The target was a 4Fe-4S Mo/W bis-MGD-type domain-containing protein from Bacillota.

Target sequence: MTRDIICTACPMGCPVTVELGENNAVLSVRGNQCKRGEKYAVAECTNPMRSLTSTVKVKGGVNPLVPVRSAKPVPKHLMLECMKIINAAEVAAPAAIGTVVVENILGTGVDIITTGSCPAKE

Starting binder sequence: SRERLVRFLREFDNLEDEEKGSAAYDFFVQFGIEEISRLFQSAGIENEDLYEQLERLREAKGNRRMMFALAFAFFQIVDDEDYRKLAQ

Predicted starting complex, target first:
């Protein structure tokens, strides 16, 4: 089967066509303008990586949630399981920016960190 | 409409990370939380994590920064099966 990918490795946004066989084996790559475009398209078809953005519950805070993100992209196929872990997690107020809420999520080597703060209630 | 939701989902995954939050937020403001909920339910989507995110969005009404993060979170957990059910 084939997949059409827009390369985001540079501002040109080159369209690249990737032909996949069984077990996501790459059979061919067409349309790429450079080696970086080829490598990008192969990675996107076989193991896409995505930034994760969400919220985590805050105990005792002025707000019930605080925003979080993944420190680095995580594999797309793990996104739902990552979200389940984050939705079950909780941090105590006061919460500072950059607080690690989940360390090494799902064994990926990626931490989930706060991107906002939340003061404690009085 | 359902077709507008399907087109948004197709485009969302290809946005740069810096654009995803504002695009998701704008879509929820224009489309409405309850209409999105209704469309997912009518498509037979049983992913409880999506409906939990909608509840968090309802609770965060009026808090723009929180709605940005929650809207982003909602669309990033729509999987290929959910998309296909909506696109039928």
């Amino acid at each position: 089967m084939t997949r059409d990918i827009i390369c985001t490795a540079c501002p040109m946004g080159c369209p690249v066509t990737v032909e996949l066989g069984e077990n996501n084996a790459v059979l061919s790559v067409r349309g790429n303008q450079c080696k970086r475009g080829e490598k990008y398209a192969v990675a996107e078809c076989t193991n896409p990586m995505r930034s994760l953005t969400s919220t985590v519950k805050v105990k005792g805070g002025v707000n019930p949630l605080v925003p979080v993100r993944s420190a680095k992209p995580v594999p797309k196929h793990l996104m739902l399981e990552c979200m389940k872990i984050i939705n079950a997690a909780e941090v105590a107020a006061p919460a500072a920016i950059g607080t690690v809420v989940v360390e090494n999520i799902l064994g990926t080597g990626v931490d989930i960190i706060t991107t906002g703060s939340c003061p404690a209630k009085e | 409409s359902r077709e507008r939701l399907v087109r948004f989902l197709r485009e969302f995954d290809n946005l740069e990370d810096e654009e995803k939050g504002s695009a998701a937020y704008d879509f929820f403001v224009q489309f409405g939380i309850e209409e999105i909920s209704r469309l997912f339910q009518s498509a037979g989507i049983e992913n409880e994590d999506l409906y939990e995110q909608l509840e968090r969005l309802r609770e965060a009404k009026g808090n723009r920064r929180m709605m940005f993060a929650l809207a982003f979170a909602f669309f990033q957990i729509v999987d290929d099966e959910d998309y296909r059910k909506l696109a039928q």

Nothing here was tested at the bench: both the structures and the effects on binding are computed predictions.

## L70Q

Let's begin on the binder's helix 5, with L70Q. The leucine had rested against the target's T55 and L65.

Predicted binding was stronger, and this variant became the template. The glutamine gave up L65 but hydrogen-bonded to T55, while the binder's R56 gained a bond to the T55 backbone. A polar neighbor probably suited that threonine better than leucine did.

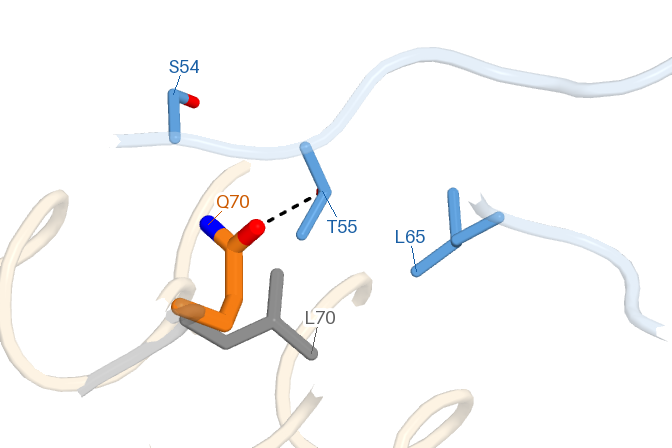
L70Q beside the target's S54, T55 and L65, with the old side chain gray, the new one orange and target residues blue. Here and below, any dashes link polar atoms that lie close in one sampled model; only those that persist from model to model count as bonds in the text.

## R56K

On helix 4, R56K exchanged one positive side chain for another. The arginine had hydrogen-bonded to the backbones of the target's T55 and N87, despite lying near the target's positive K57.

The variant underperformed in silico and was set aside. Lysine bonded to both side chains and to the T55 backbone, but lost the N87 backbone. Arginine's broad guanidinium group may have spanned that gap better.

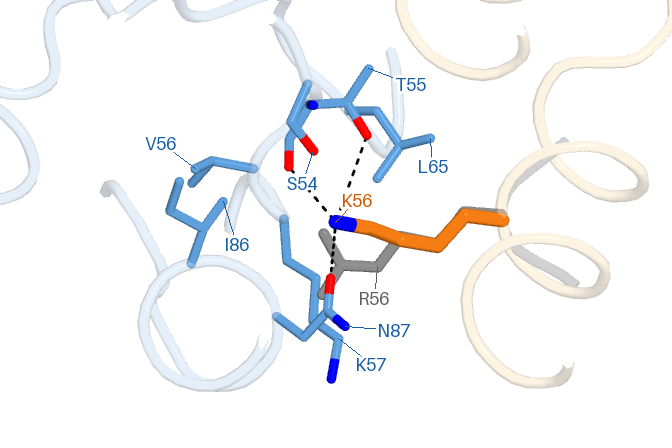
R56K among the target's T55, K57, L65 and N87.

## R56Y

What about an uncharged ring in place of that bridging arginine? That was R56Y.

Predicted binding weakened, so the arginine stayed. Tyrosine held the target's N87 backbone but let go of T55, and the binder's D49 lost its packing against the target's K84. Each replacement had kept only one end of the backbone bridge, suggesting that both ends mattered.

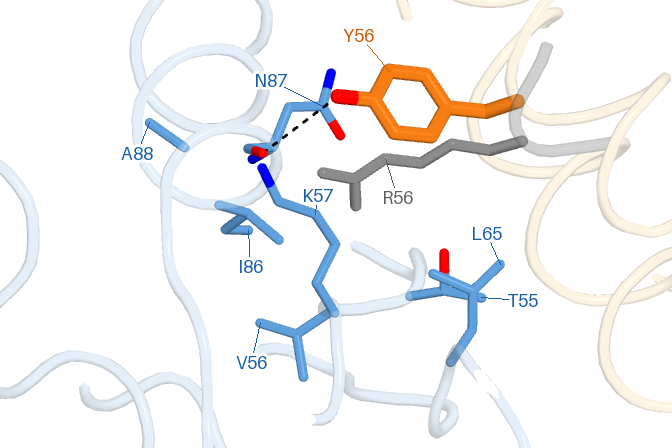
R56Y with the target's T55, K57, L65 and N87.

## I77Y

Back on helix 5, I77Y enlarged a side chain that lay against the target's helical L80 and M83.

This variant underperformed the template in silico and was dropped. Tyrosine kept both contacts and added hydrogen bonds to the target's backbone at M83 and K84. However, the binder's D49 lost L80, and its A73 lost M83. The ring may have crowded a snug hydrophobic patch.

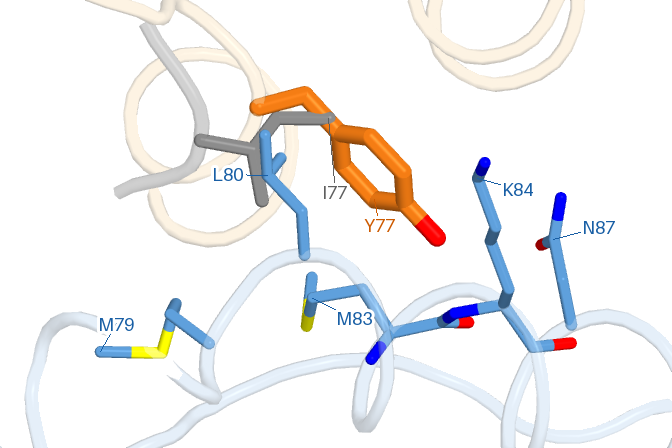
I77Y against the target's M79, L80, M83 and K84.

## D13T, E52M, R56W and Q76D

Here D13T, E52M, R56W and Q76D came together. The binder's D13 had formed salt bridges with the target's R50 and K76, its E52 had touched N87, and its R56 had linked T55 to N87. Binder Q76 had bonded to the target's S51 and T53 backbones and packed against L52, M79 and M83.

Predicted binding was far weaker, and the template stood. The variant could not be placed reliably on the target, so there were no new contacts to read. Disturbing several polar anchors at once was a plausible cause, but no single mutation could be blamed.

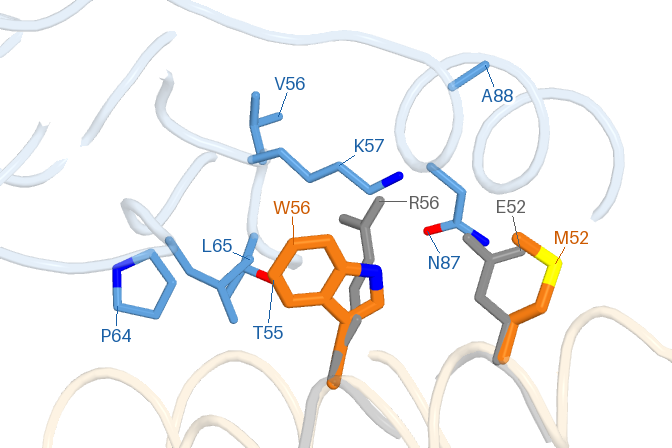
R56W and E52M near the target's T55, L65 and N87, with the variant overlaid on the earlier design's pose.

## D49E and M66L

Next came D49E and M66L. The binder's aspartate had packed against the target's L80 and K84, forming a salt bridge with the latter. Its methionine had lain along the target's L65, V66 and P67.

The pair outperformed the template in silico and was carried forward. Glutamate kept the packing and traded the salt bridge for a hydrogen bond to N87, while leucine kept methionine's partners. Longer reach at 49 or a less flexible side chain at 66 could have helped; neither was tested alone.

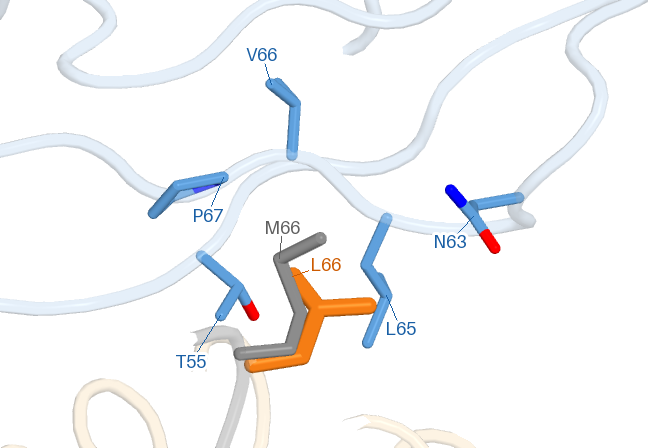
M66L alongside the target's L65, V66 and P67.

## E3R

E3R reversed a charge on the binder's helix 1, where the glutamate had no lasting contact with the target.

Predicted binding was about the same, and the template was retained. Arginine found no partner either, presumably because it was too far from the interface.

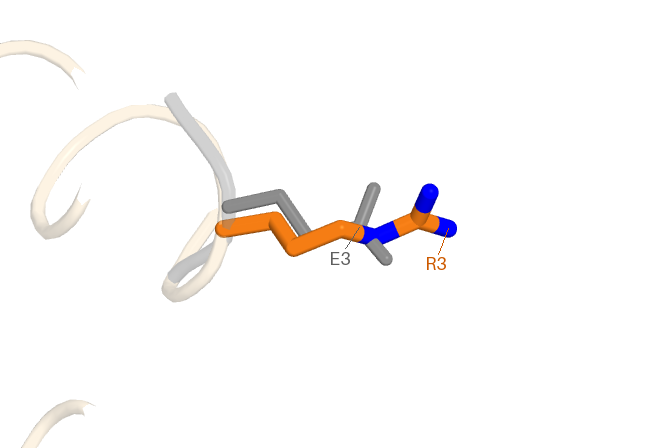
E3R, with no target residue near enough to be drawn.

## A60V

A60V added bulk on helix 4, where alanine had only grazed the target's L65.

In silico, the variant ran level with the template and was not adopted. Valine did pack against L65, and the binder's Q53, R56 and L66 gained contacts with the target's N87, L65 and N63, respectively. So a fuller interface did not guarantee stronger predicted binding.

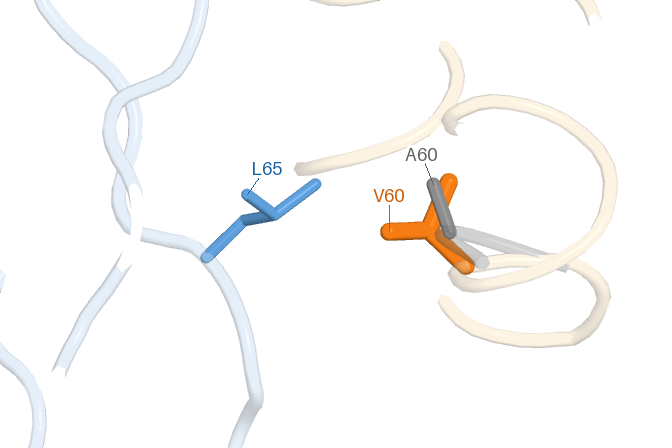
A60V next to the target's L65.

## D13A and K20E

Now consider two changes of charge, D13A and K20E. The binder's D13 had paired with the target's R50 and K76, while its K20 had sat near the similarly charged R50.

The variant badly underperformed in silico and was discarded. Neither new residue held a steady contact, and the binder's D17 lost its hydrogen bond to the target's S51. The missing salt bridges were the likeliest cause, although K20E could have contributed.

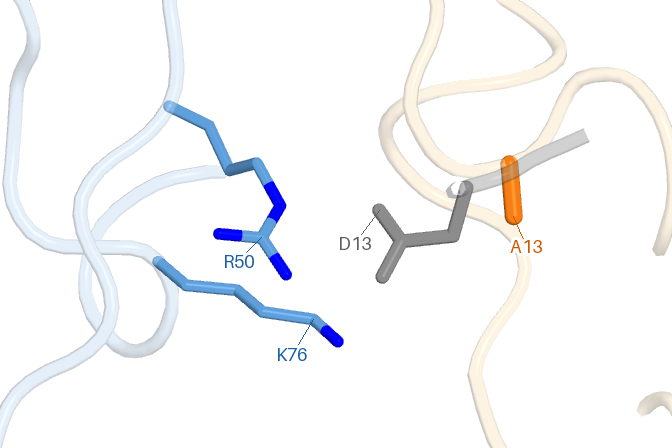
D13A facing the target's R50 and K76.

## L9V, F27V, A60V and A73S

This variant combined L9V, F27V, A60V and A73S. The binder's L9 and F27 had made no steady target contact, its A60 had brushed the target's L65, and its A73 had packed against S54 and M83.

Predicted binding strengthened, and all four mutations entered the template. V9 and V27 stayed off the target, V60 packed against L65, and S73 kept alanine's partners. Elsewhere, the binder's D13 settled against the target's R50, while its E52 and Q53 engaged N87. A60V alone had made no difference, so the gain may have come from the other mutations or the combination, perhaps through subtly repacked helices.

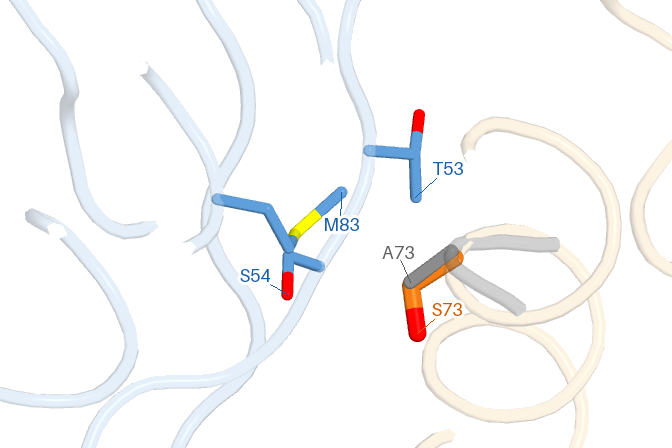
A73S with the target's T53, S54 and M83.

## A23F and F72T

A23F and F72T added one aromatic ring and removed another. The binder's A23 had no regular partner on the target, whereas its F72 had leaned on the target's T53.

Predicted binding hardly moved, and neither mutation was kept. F23 stayed out of contact, and T72 still packed against T53. The binder's N47 gained the target's L80, while its D13 and E52 lost some packing; these shifts may have offset each other.

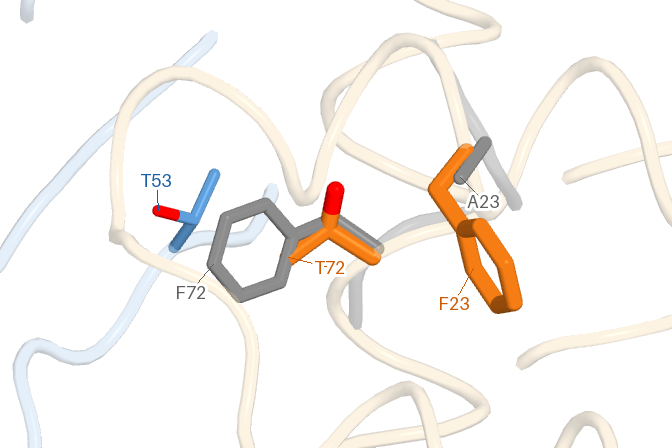
F72T and A23F, shown with the target's T53.

## D17H, N47F, E59I and Q76N

Then came D17H, N47F, E59I and Q76N. The binder's D17 had hydrogen-bonded to the target's S51, its N47 had skimmed L80, and its E59 had skimmed P64 and L65. Binder Q76 had gripped the target's S51 and T53 backbones and packed against L52 and M79.

Predicted binding came out much weaker, leaving the template in place. H17, F47 and I59 made only glancing contacts, and N76 retained just M79. The binder's E49 and R56 also lost hydrogen bonds to the target's N87, and its L66 lost L65. Asparagine was probably too short to reach the backbone, though the other mutations could share the blame.

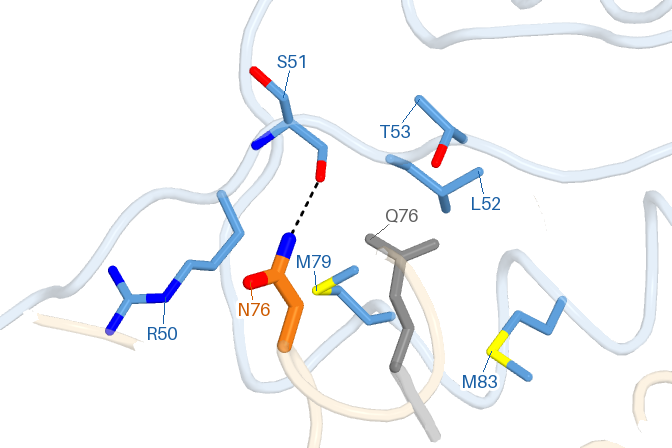
Q76N among the target's S51, L52, T53 and M79.

## F72T

F72T returned by itself, again replacing the ring that rested on the target's T53.

The variant matched the template in silico and was not retained. Threonine preserved the contact, suggesting that it did not require a large aromatic side chain.

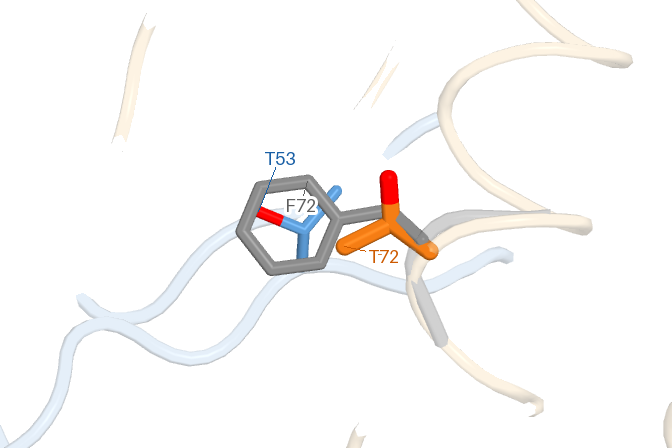
F72T beside the target's T53.

## K20Q

On helix 2, K20Q neutralized the lysine lying near the target's positive R50.

There was no appreciable change in predicted binding, and the lysine stayed. Glutamine removed the like-charge pairing but formed no steady contact. Any repulsion had apparently cost little.

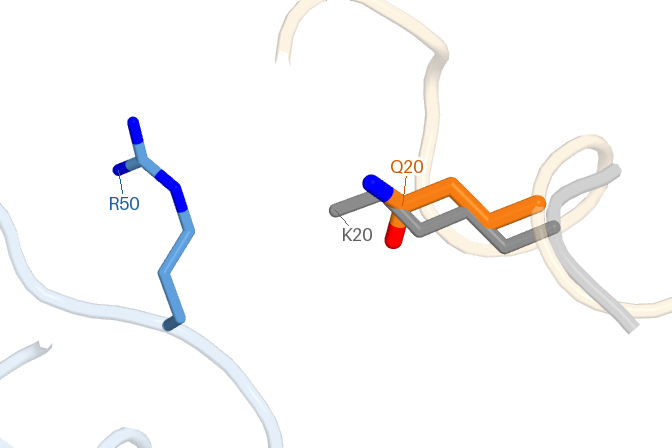
K20Q near the target's R50.

## R65E

R65E flipped a charge on the binder's helix 5, where arginine had only lightly touched the target's P67.

The variant performed much like the template in silico and was passed over. Glutamate packed against P67, but proline offers no charged partner, which may explain the indifference.

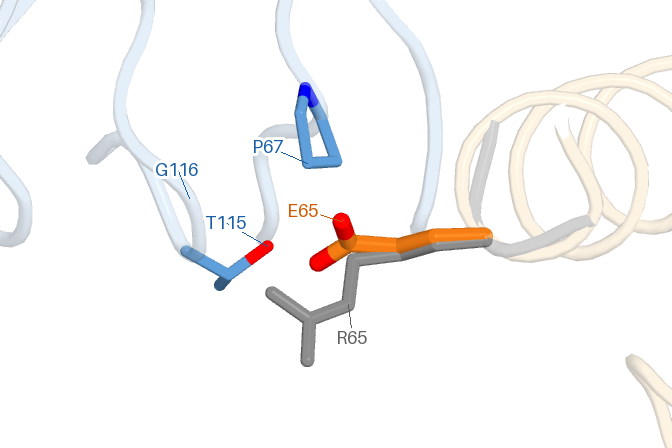
R65E with the target's P67, T115 and G116.

## R65E and Q70T

Here R65E was joined by Q70T. The binder's R65 had brushed the target's P67, and its Q70 had packed against and hydrogen-bonded to the target's T55.

Predicted binding held roughly steady, so the template was unchanged. E65 again packed against P67, while T70 scarcely reached T55. The binder's R56 picked up a hydrogen bond to T55, possibly compensating. Glutamine's own bond therefore seemed dispensable in this setting.

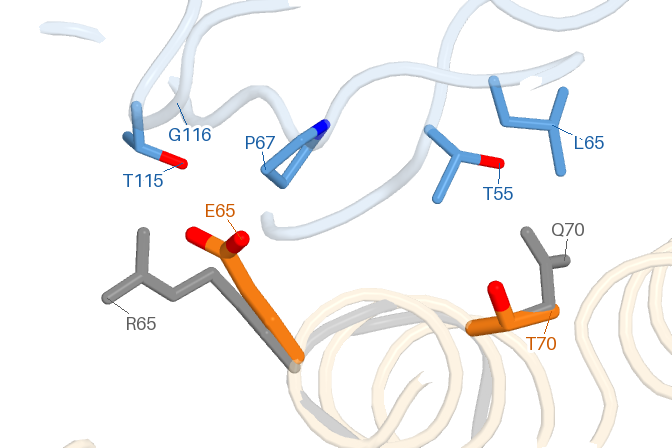
R65E and Q70T near the target's T55, L65 and P67.

## F68E and S73A

F68E was paired with S73A, which restored the original alanine. The binder's F68 had no steady target contact, and its S73 had packed against the target's S54 and M83.

The two designs were about even in silico, and the template was kept. E68 found no partner, A73 retained only S54, and the binder's E52 slipped off the target's N87. Serine thus seemed unlikely to explain the earlier gain by itself.

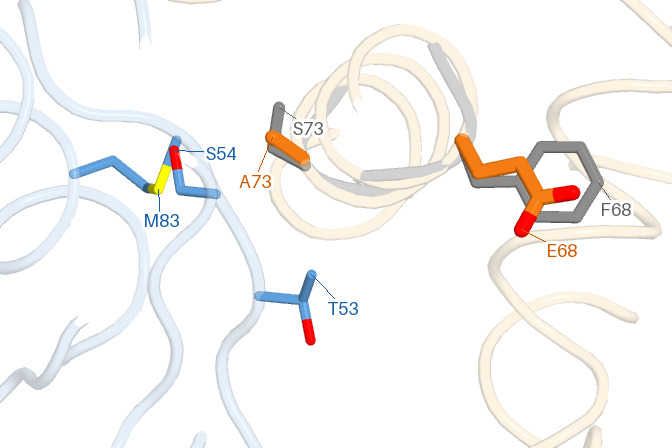
S73A and F68E, shown with the target's T53, S54 and M83.

## What the predictions favored

The best design carried L9V, F27V, D49E, A60V, M66L, L70Q and A73S. It far outperformed the starting binder in silico, with a confidently predicted interface.

Final binder sequence: SRERLVRFVREFDNLEDEEKGSAAYDVFVQFGIEEISRLFQSAGIENEELYEQLERLREVKGNRRLMFAQAFSFFQIVDDEDYRKLAQ

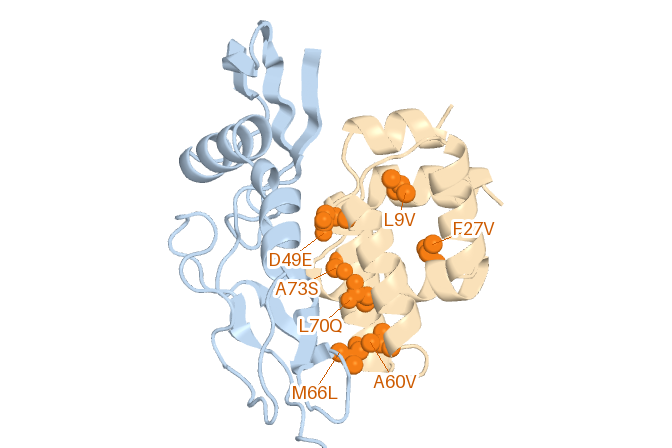
The whole final complex, with the target pale blue, the binder pale orange and side chains that differ from the start as orange spheres.

So what did this target want? The predictions favored arginine at binder position 56, bridging the target's T55 and N87 backbones. They also appeared to favor an acid at 13 for the target's R50 and K76, aspartate at 17 for S51, and glutamine at 76 for the S51 and T53 backbones, although these positions changed only alongside others.

Around those anchors, the favored design placed aliphatic side chains on hydrophobic surfaces: binder I77 on the target's M79, L80 and M83, and binder L66 on its L65 to P67 stretch. A polar residue suited binder position 70, beside the target's T55, while binder E49 and Q53 bonded to the target's N87. Binder positions 3, 20, 65 and 72 tolerated the single substitutions tried.

The predictions argued against lysine or tyrosine at binder position 56, a bulky ring at 77, and combinations that stripped the acid from 13 or shortened the glutamine at 76.